Design review of a minibinder against a DNA repair methyltransferase

The target was a methylated-DNA--[protein]-cysteine S-methyltransferase from Gammaproteobacteria, or possibly one domain of it.

Target sequence: MKATPLPDAIEYAAVHASPVGWLGIRLDGHDRLRGLELLEQPPRRQPVASAAAPVLAALEAYFAAPASALNLPELAPLTTAFQQRLRQALLAIPAGTVLTYAELAARLGSAPRAVGQACRRNPIPVLVPCHRVVARTGIGGYAGATSGPRLAMKQWLLAHEGYPGA

Starting binder, 74 residues: DDEYFDELENLLEAFMEARKGITDPELFKKYRKLYLRFARLSNRVMAKGEFTEEDKKELKELQEELKEIAKEAQ

Co-folded model of the target and the binder:
């Protein structure tokens, strides 16, 4: 019939306009960063919660100059020990460098397919750098299924970081 | 203000498209500085739910400057 104005009650703490798209910031009940969600369209009004300031600052710093140490906000814990170990291994990969899925899997005592699935489920892209894990034959990554925007995002982030294979 | 929010969304898409043509490191530095201004404008207007006259001016300036960067990338 007619378009309905939809002020979705989407509970983002803030929405950041980034070169890879609109990033919705989700915090947990303790104001720790739980997720960054790539949005197709932002809500028209999105108040900025004061608790989102460290996340906004980290994103601004990353997109301004990706080299060097990033002051990460506090991250919400993950539910399994494997997920936590993967996150720490991802955070250890320096900007401008990459690991293959096989190399990361070897560090974790795991298999490349399991690592790949876990990377695809990373709730905090950009700041937890799953984009720094690549296929042996190129940046590949999300090319398998449905991740056109996620592949473009990966390509952008690697180029931004100065990785020569991007 | 719906028209200005539509222009904000279009400008983000223009930033994403312009990035594809930038290979020069010095031009990329200009692009990144311009993007930061855009991100701060976006955060500000989304928090308020409206554009002030200064916000409208900044939006136009960002549009023009991004076009110049895109031309320089050619």
């Amino acid at each position: 019939m007619k378009a309905t104005p939809l002020p979705d009650a989407i509970e983002y703490a803030a929405v950041h306009a980034s070169p890879v798209g609109w990033l919705g910031i989700r915090l947990d009940g303790h104001d720790r960063l739980r997720g960054l969600e790539l949005l197709e369209q932002p809500p028209r009004r999105q108040p900025v919660a004061s608790a989102a300031a460290p996340v906004l600052a980290a994103l601004e710093a990353y997109f301004a100059a990706p080299a060097s140490a990033l002051n990460l906000p506090e991250l919400a814990p993950l539910t399994t020990a494997f997920q936590q170990r993967l996150r720490q291994a991802l955070l250890a990969i320096p900007a401008g460098t990459v690991l293959t899925y096989a190399e990361l899997a070897a560090r974790l005592g795991s298999a490349p397919r399991a690592v790949g699935q876990a990377c695809r489920r990373n709730p905090i892209p950009v700041l937890v750098p799953c984009h720094r894990v690549v296929a042996r034959t190129g940046i590949g990554g999300y090319a398998g299924a449905t991740s056109g925007p996620r592949l473009a995002m990966k390509q952008w982030l690697l180029a931004h970081e100065g990785y020569p294979g991007a | 203000d719906d028209e200005y929010f539509d222009e904000l969304e279009n400008l983000l898409e223009a930033f994403m498209e312009a990035r594809k043509g930038i290979t020069d490191p010095e031009l990329f530095k200009k692009y990144r500085k311009l993007y930061l201004r855009f991100a701060r404008l976006s955060n500000r207007v989304m928090a308020k739910g409206e554009f002030t006259e200064e916000d409208k001016k900044e939006l136009k300036e960002l549009q023009e400057e991004l076009k110049e960067i895109a031309k320089e990338a050619q």

The site on the target comprised the strands and turn from Val15 to Trp22, a loop from Glu40 to Val48, and helical surfaces around Glu60 and Trp156. The starting binder met it with two helices. Helix 1 ran past target Arg44, Trp22 and Trp156, while helix 2 reached from target His160, across His16 and Glu60, to the loop.

All structures and outcomes were computed rather than measured, each effect coming from a comparison of predicted interfaces. Every mutant was made from and compared with the reference, meaning the best design up to that point.

1. R19F, in helix 1, left predicted affinity about the same. Binder Arg19 had rested against target Trp156. Phenylalanine kept that contact and added target Ala159, while binder Leu36 picked up target Ala64. The extra nonpolar contact brought no evident benefit, and the starting design remained the reference.

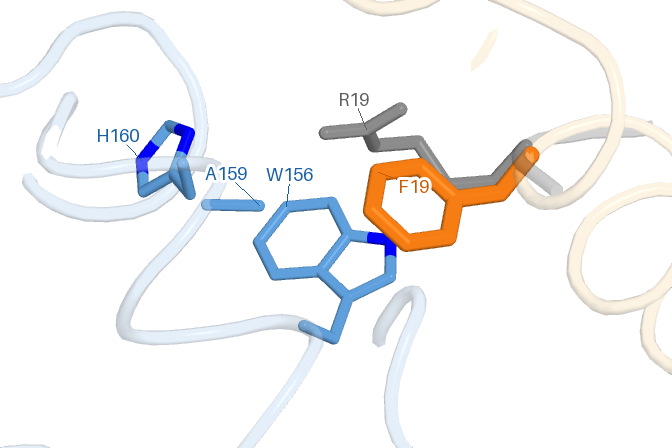
R19F beside target Trp156, Ala159 and His160, with the old side chain in gray, the new one in orange and target residues in blue. Here and below, any dashes link polar atoms that lie close in one sampled model; the text counts only contacts that most of the models share.

2. D2N in helix 1 and A39R in helix 2 were together predicted to weaken binding greatly. Binder Asp2 had formed a salt bridge with target Arg44, and binder Ala39 had only grazed target His16 and Ala17. The mutant could not be placed reliably on the target. Losing the charge pair or crowding a long side chain against the strand could each have been responsible.

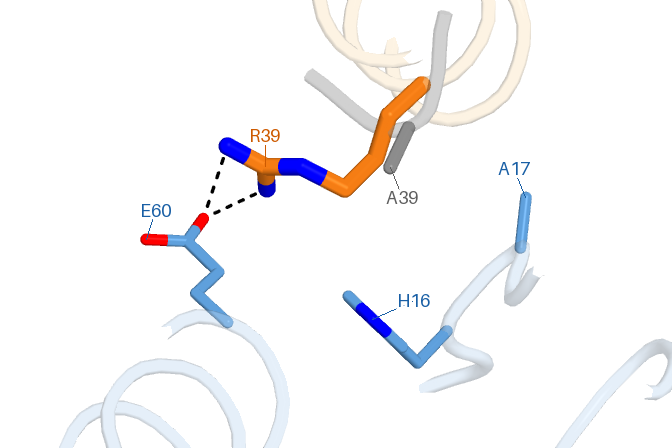
A39R with target His16, Ala17 and Glu60.

3. E9R, in helix 1, made no appreciable difference to predicted affinity. Binder Glu9 had lain against target Pro42, and arginine touched both Pro42 and Trp22. Binder Asp2 also gained packing with target Arg44. Position 9 seemed to tolerate either charge, perhaps because the contact used the side chain's hydrocarbon stem. The edit was not kept.

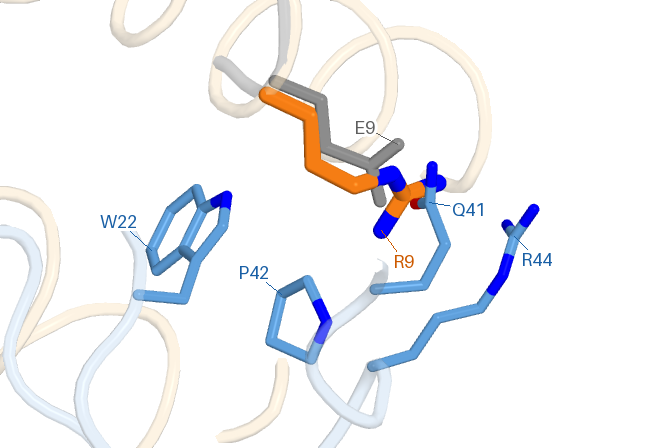
E9R among target Trp22, Gln41, Pro42 and Arg44.

4. With A47Y, in helix 2, predicted affinity fell. Binder Ala47 had made only glancing contact with the target loop from Arg45 to Val48. A tyrosine ring may have been too large to sit there, although the model gave no dependable arrangement from which to confirm a clash.

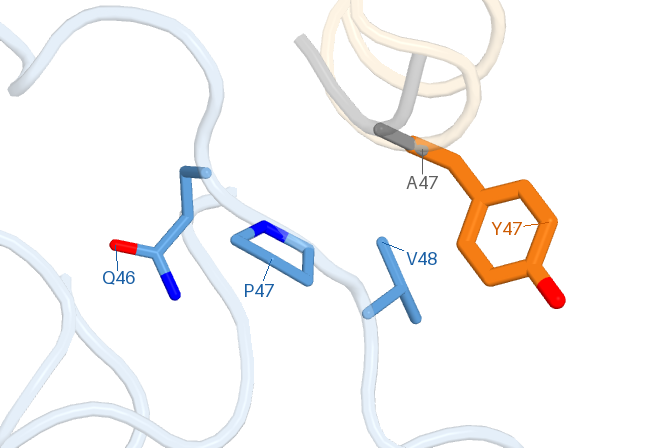
A47Y next to target Gln46, Pro47 and Val48.

5. M46H, in helix 2, was predicted to weaken binding. Binder Met46 had nestled among target Val15, Trp22, Pro42 and Gln46, with a hydrogen bond between its backbone and that of Gln46. The mutant's placement was uncertain. A flexible, nonpolar methionine probably suited this largely hydrophobic patch better than a rigid, polar ring.

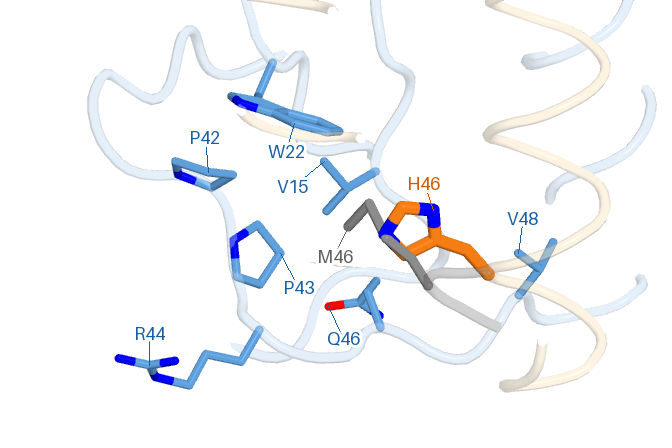
M46H with target Val15, Trp22, Pro42, Gln46 and neighboring loop residues.

6. R19Q in helix 1, paired with S42I in helix 2, made the design far less likely to bind, by the model. Binder Arg19 had leaned on target Trp156, and binder Ser42 on target Trp22. No trustworthy complex emerged. The branched isoleucine may have crowded Trp22, but its effect could not be separated from that of the glutamine.

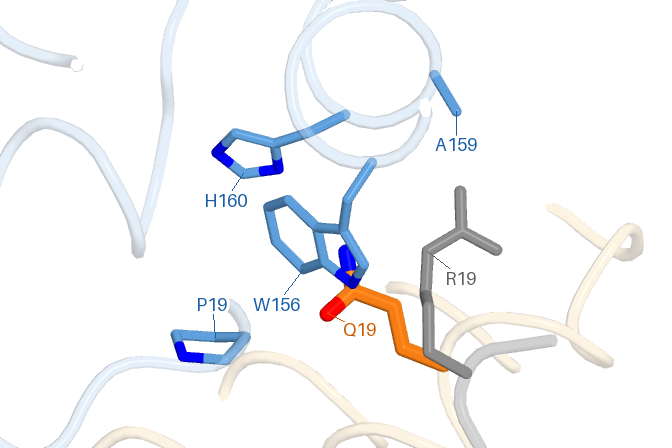
R19Q near target Trp156 and His160, with the mutant overlaid on the reference pose.

7. Y35R and M46Y, both in helix 2, lowered predicted affinity. Binder Tyr35 had hydrogen-bonded to target His16 and lain against Ser18, Pro19 and Phe63, while binder Met46 had occupied the patch by target Trp22. The new contacts could not be established. The pair removed an aromatic ring from one packed site and introduced one at another, and either change could have spoiled the fit.

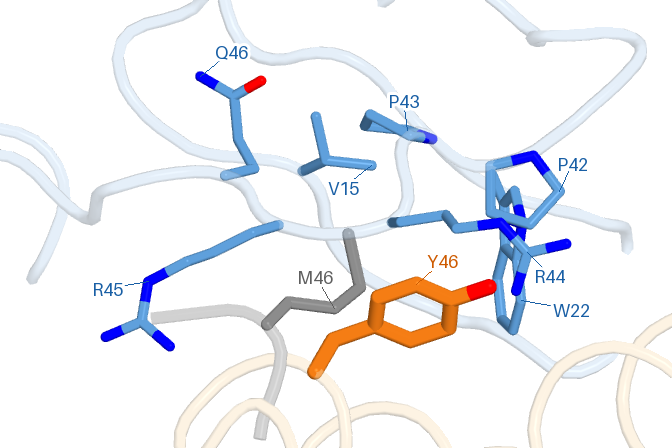
M46Y beside target Val15, Trp22 and the loop from Pro42 to Gln46.

8. Predicted affinity was lower with R19K in helix 1 and A47K in helix 2. Binder Arg19 had contacted target Trp156, and binder Ala47 had brushed the loop around target Arg45. The model did not settle on a binding mode. Lysine at 47 may have been too bulky, as suspected for tyrosine, or repelled by Arg45, but R19K could also have contributed.

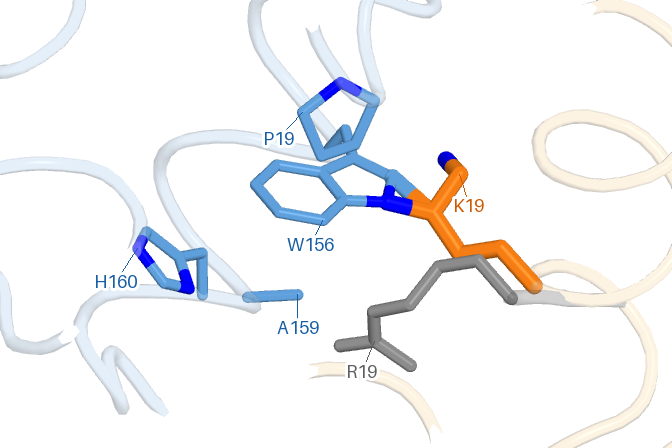
R19K with target Pro19, Trp156, Ala159 and His160.

9. L36Y, in helix 2, left the design less likely to bind, by the model. Binder Leu36 had sat against target Glu60. The longer, rigid tyrosine may not have fitted against that target helix, though the mutant's pose was too uncertain to show a cause.

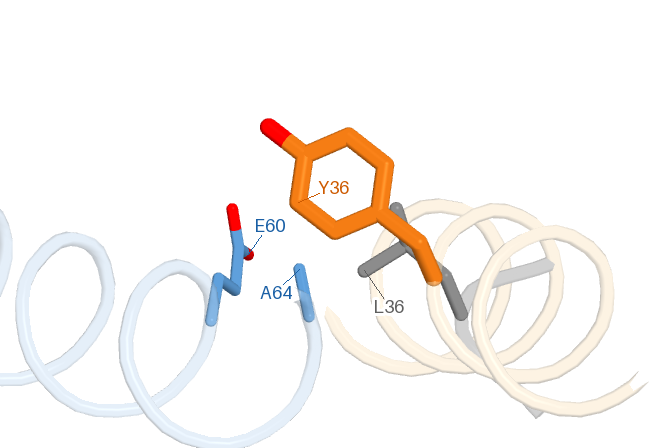
L36Y facing target Glu60 and Ala64.

10. F5W, in helix 1, was predicted to strengthen binding greatly. Like the phenylalanine before it, binder Trp5 lay against target Arg44, and its larger, electron-rich ring plausibly made a better partner for the positive side chain. Contacts also shifted further along the helix: binder Leu12 reached target Ala17, binder Met16 gained a backbone hydrogen bond to target Trp156, and binder Arg19 gained a hydrogen bond to the backbone of target His160. Binder Asp6 lost its salt bridge to target Arg44, and binder Met46 its packing against target Gln46. Some of the benefit may therefore have come from a reseating of the helix. This mutant became the reference.

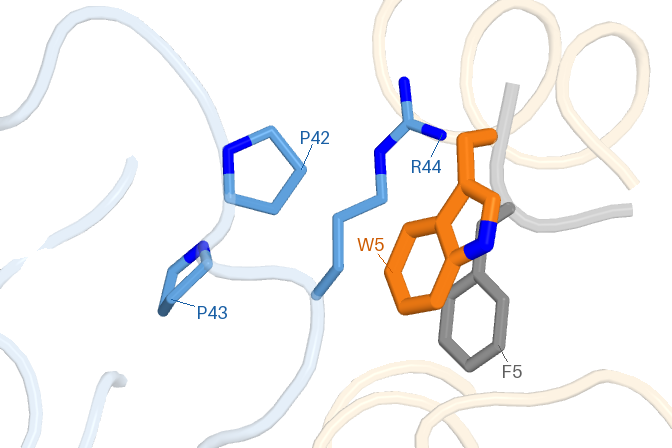
F5W alongside target Pro42, Pro43 and Arg44.

11. With R19L in helix 1 and L36N in helix 2, predicted affinity fell sharply. In the new reference, binder Arg19 touched target Trp156 and His160 and hydrogen-bonded to both the side chain and backbone of His160. Leucine retained only Trp156, and binder Asn36 gave up the contact with target Glu60. Binder Leu12 and Met16 also lost packing, which new contacts from binder Leu8 and Tyr35 apparently did not offset. Either edit could have mattered.

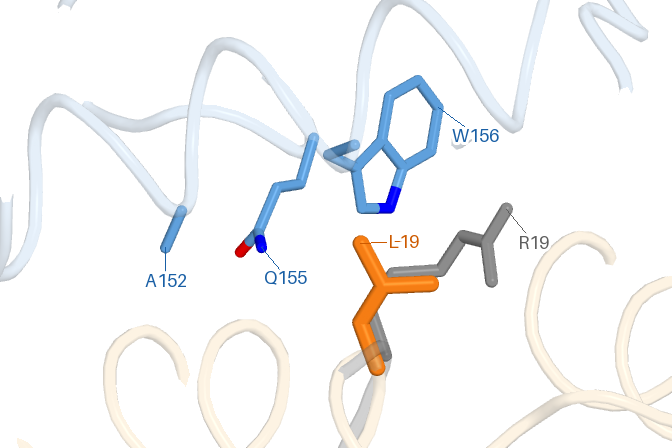
R19L near target Ala152, Gln155 and Trp156, with the reference overlaid on the mutant's pose.

12. R19F in helix 1 and Y35H in helix 2 gave much lower predicted affinity. Binder Phe19 touched target Trp156 and Ala159 but could not replace the hydrogen bonds to His160. Binder His35 stayed against target Ser18 and Pro19 and bonded to the Ser18 backbone, yet lost His16 and Phe63. Binder Met16 and Phe28 shed contacts too, although binder Asp6 regained its salt bridge. The cost could not be divided between the edits.

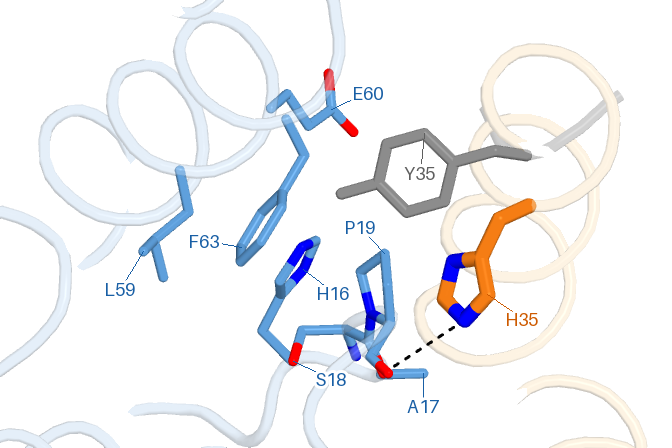
Y35H among target His16, Ser18, Pro19, Glu60 and Phe63.

13. L12M in helix 1, combined with M46N in helix 2, was predicted to weaken binding severely. Binder Leu12 had covered target Ala17, Gly21 and Trp22, and binder Met46 had met target Val15, Trp22 and Pro43. No reliable pose was obtained. A short, polar asparagine would be a poor match for that patch, but both edits altered the packing partners of Trp22.

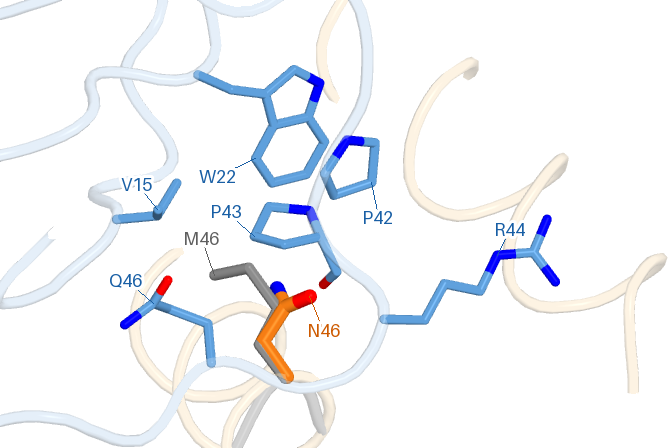
M46N near target Val15, Trp22 and Pro43, with the mutant overlaid on the reference pose.

14. A39S, in helix 2, caused a large fall in predicted affinity. Binder Ala39 had lightly touched target His16 and Ala17, whereas serine formed a hydrogen bond to His16. The contacts alone did not explain the loss. One possibility was that burying a hydroxyl in a tight space cost more than the bond returned.

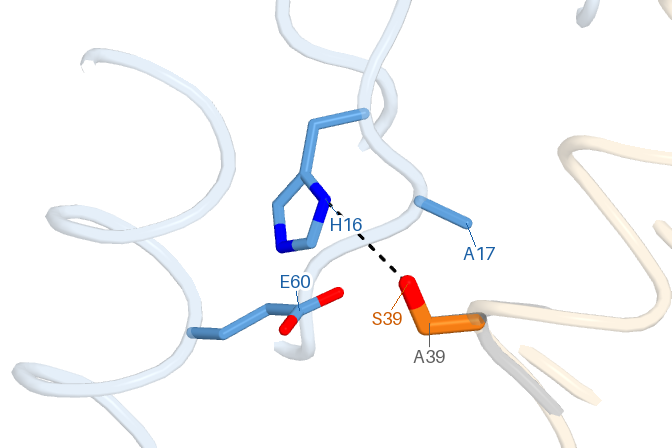
A39S beside target His16, Ala17 and Glu60.

15. L12M in helix 1 and R40K in helix 2 made the design much less likely to bind, by the model. Binder Met12 kept the leucine's contacts and added target Ser18. Binder Arg40 had formed a salt bridge with target Glu60, but lysine found no lasting partner despite its matching charge. Binder Arg19 also lost its bond to the backbone of target His160. The lost polar contacts offered a plausible cause, though L12M was never tested alone.

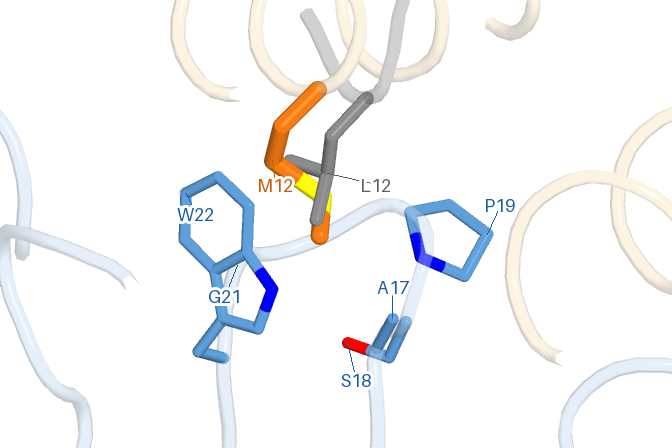
L12M against the target stretch from Ala17 to Trp22.

16. R19F, now made alone on the reference carrying F5W, lowered predicted affinity steeply. Binder Phe19 again touched target Trp156 and Ala159, and the hydrogen bonds to target His160 disappeared. Binder Leu12 lost target Ala17, and binder Met16 lost target Pro19 and Val20, while binder Tyr31 and Arg32 picked up target Trp156 and His160, respectively. The same edit had been neutral in mutant 1, suggesting that the arginine became valuable once it engaged His160.

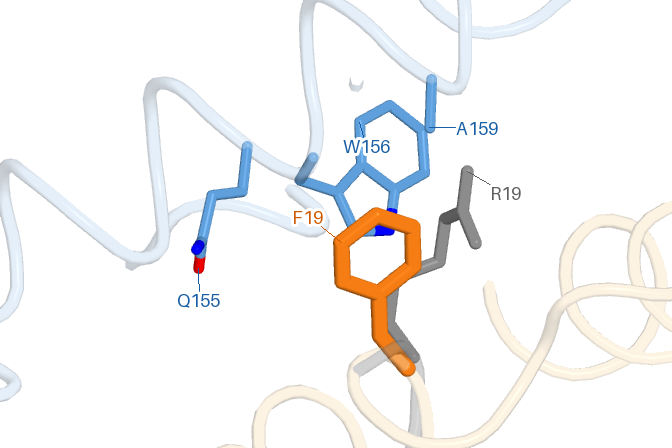
R19F near target Gln155, Trp156 and Ala159, with the reference overlaid on the mutant's pose.

17. With D2E and M16F, both in helix 1, predicted affinity rose. Binder Glu2 preserved the salt bridge to target Arg44. Binder Phe16 kept the methionine's contacts with target Pro19 and Val20 and its backbone hydrogen bond to Trp156, and added packing against Ala152 and Trp156. Binder Leu12 also reached target Ser18. The ring may have filled this nonpolar space more completely, but the longer acid could have helped as well. Both edits passed into the reference.

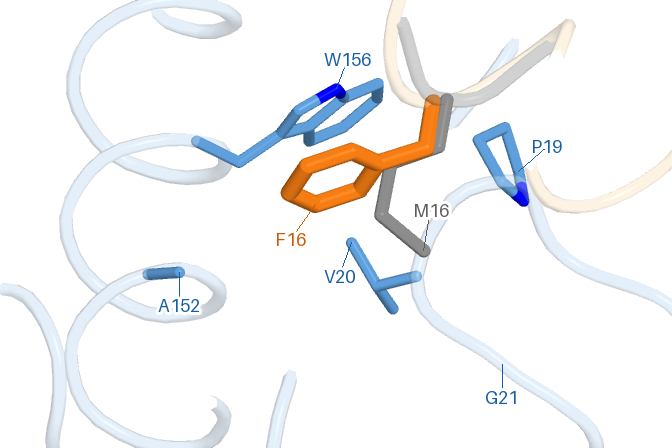
M16F among target Pro19, Val20, Gly21, Ala152 and Trp156.

18. E13K, in helix 1, left predicted affinity essentially unchanged. Neither glutamate nor lysine made a persistent contact with the target, which probably explained why reversing the charge mattered so little. The edit was not kept.

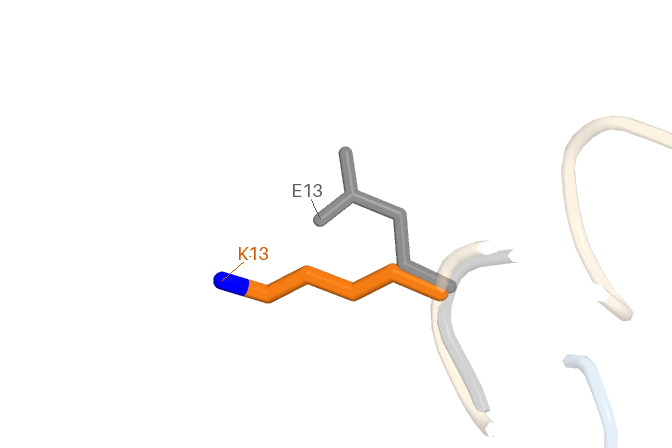
E13K, with no target residue near enough to be drawn.

The best design overall was mutant 17, carrying D2E, F5W and M16F. Its predicted affinity was far higher than that of the starting binder, and its interface was modelled with confidence.

Final sequence: DEEYWDELENLLEAFFEARKGITDPELFKKYRKLYLRFARLSNRVMAKGEFTEEDKKELKELQEELKEIAKEAQ

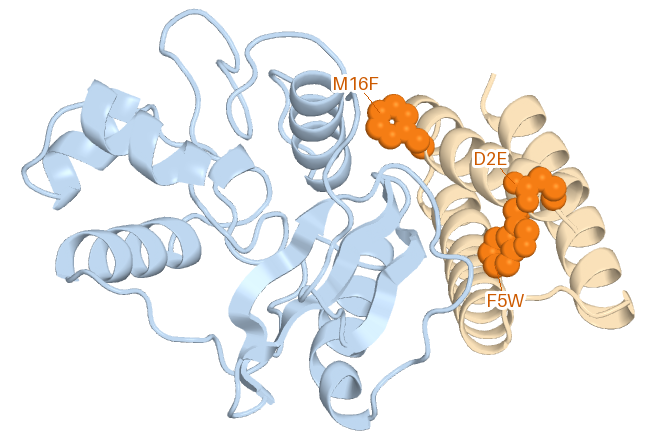
The final complex, with the target in pale blue, the binder in pale orange and the side chains changed by D2E, F5W and M16F as orange spheres.

On binder helix 1, the predictions favored tryptophan at position 5 against target Arg44, the only gain traced to a single edit, with an acid at 2 pairing with the same arginine. The preferred design had leucine at 12 over target Gly21 and Trp22, phenylalanine at 16 between target Pro19 and Trp156, and arginine at 19 bonded to target His160. Binder positions 9 and 13 tolerated charge reversal.

On helix 2, the predictions favored the original residues: leucine at 36 against target Glu60, alanine at 39 and 47, and methionine at 46 in the patch by target Trp22. Binder Tyr35 and Arg40 also appeared worth keeping, on evidence from paired edits only. The changes to avoid were a bulky ring at 36 or 47, a polar replacement at 39 or 46, and removal of binder Arg19 once it was hydrogen-bonded to target His160.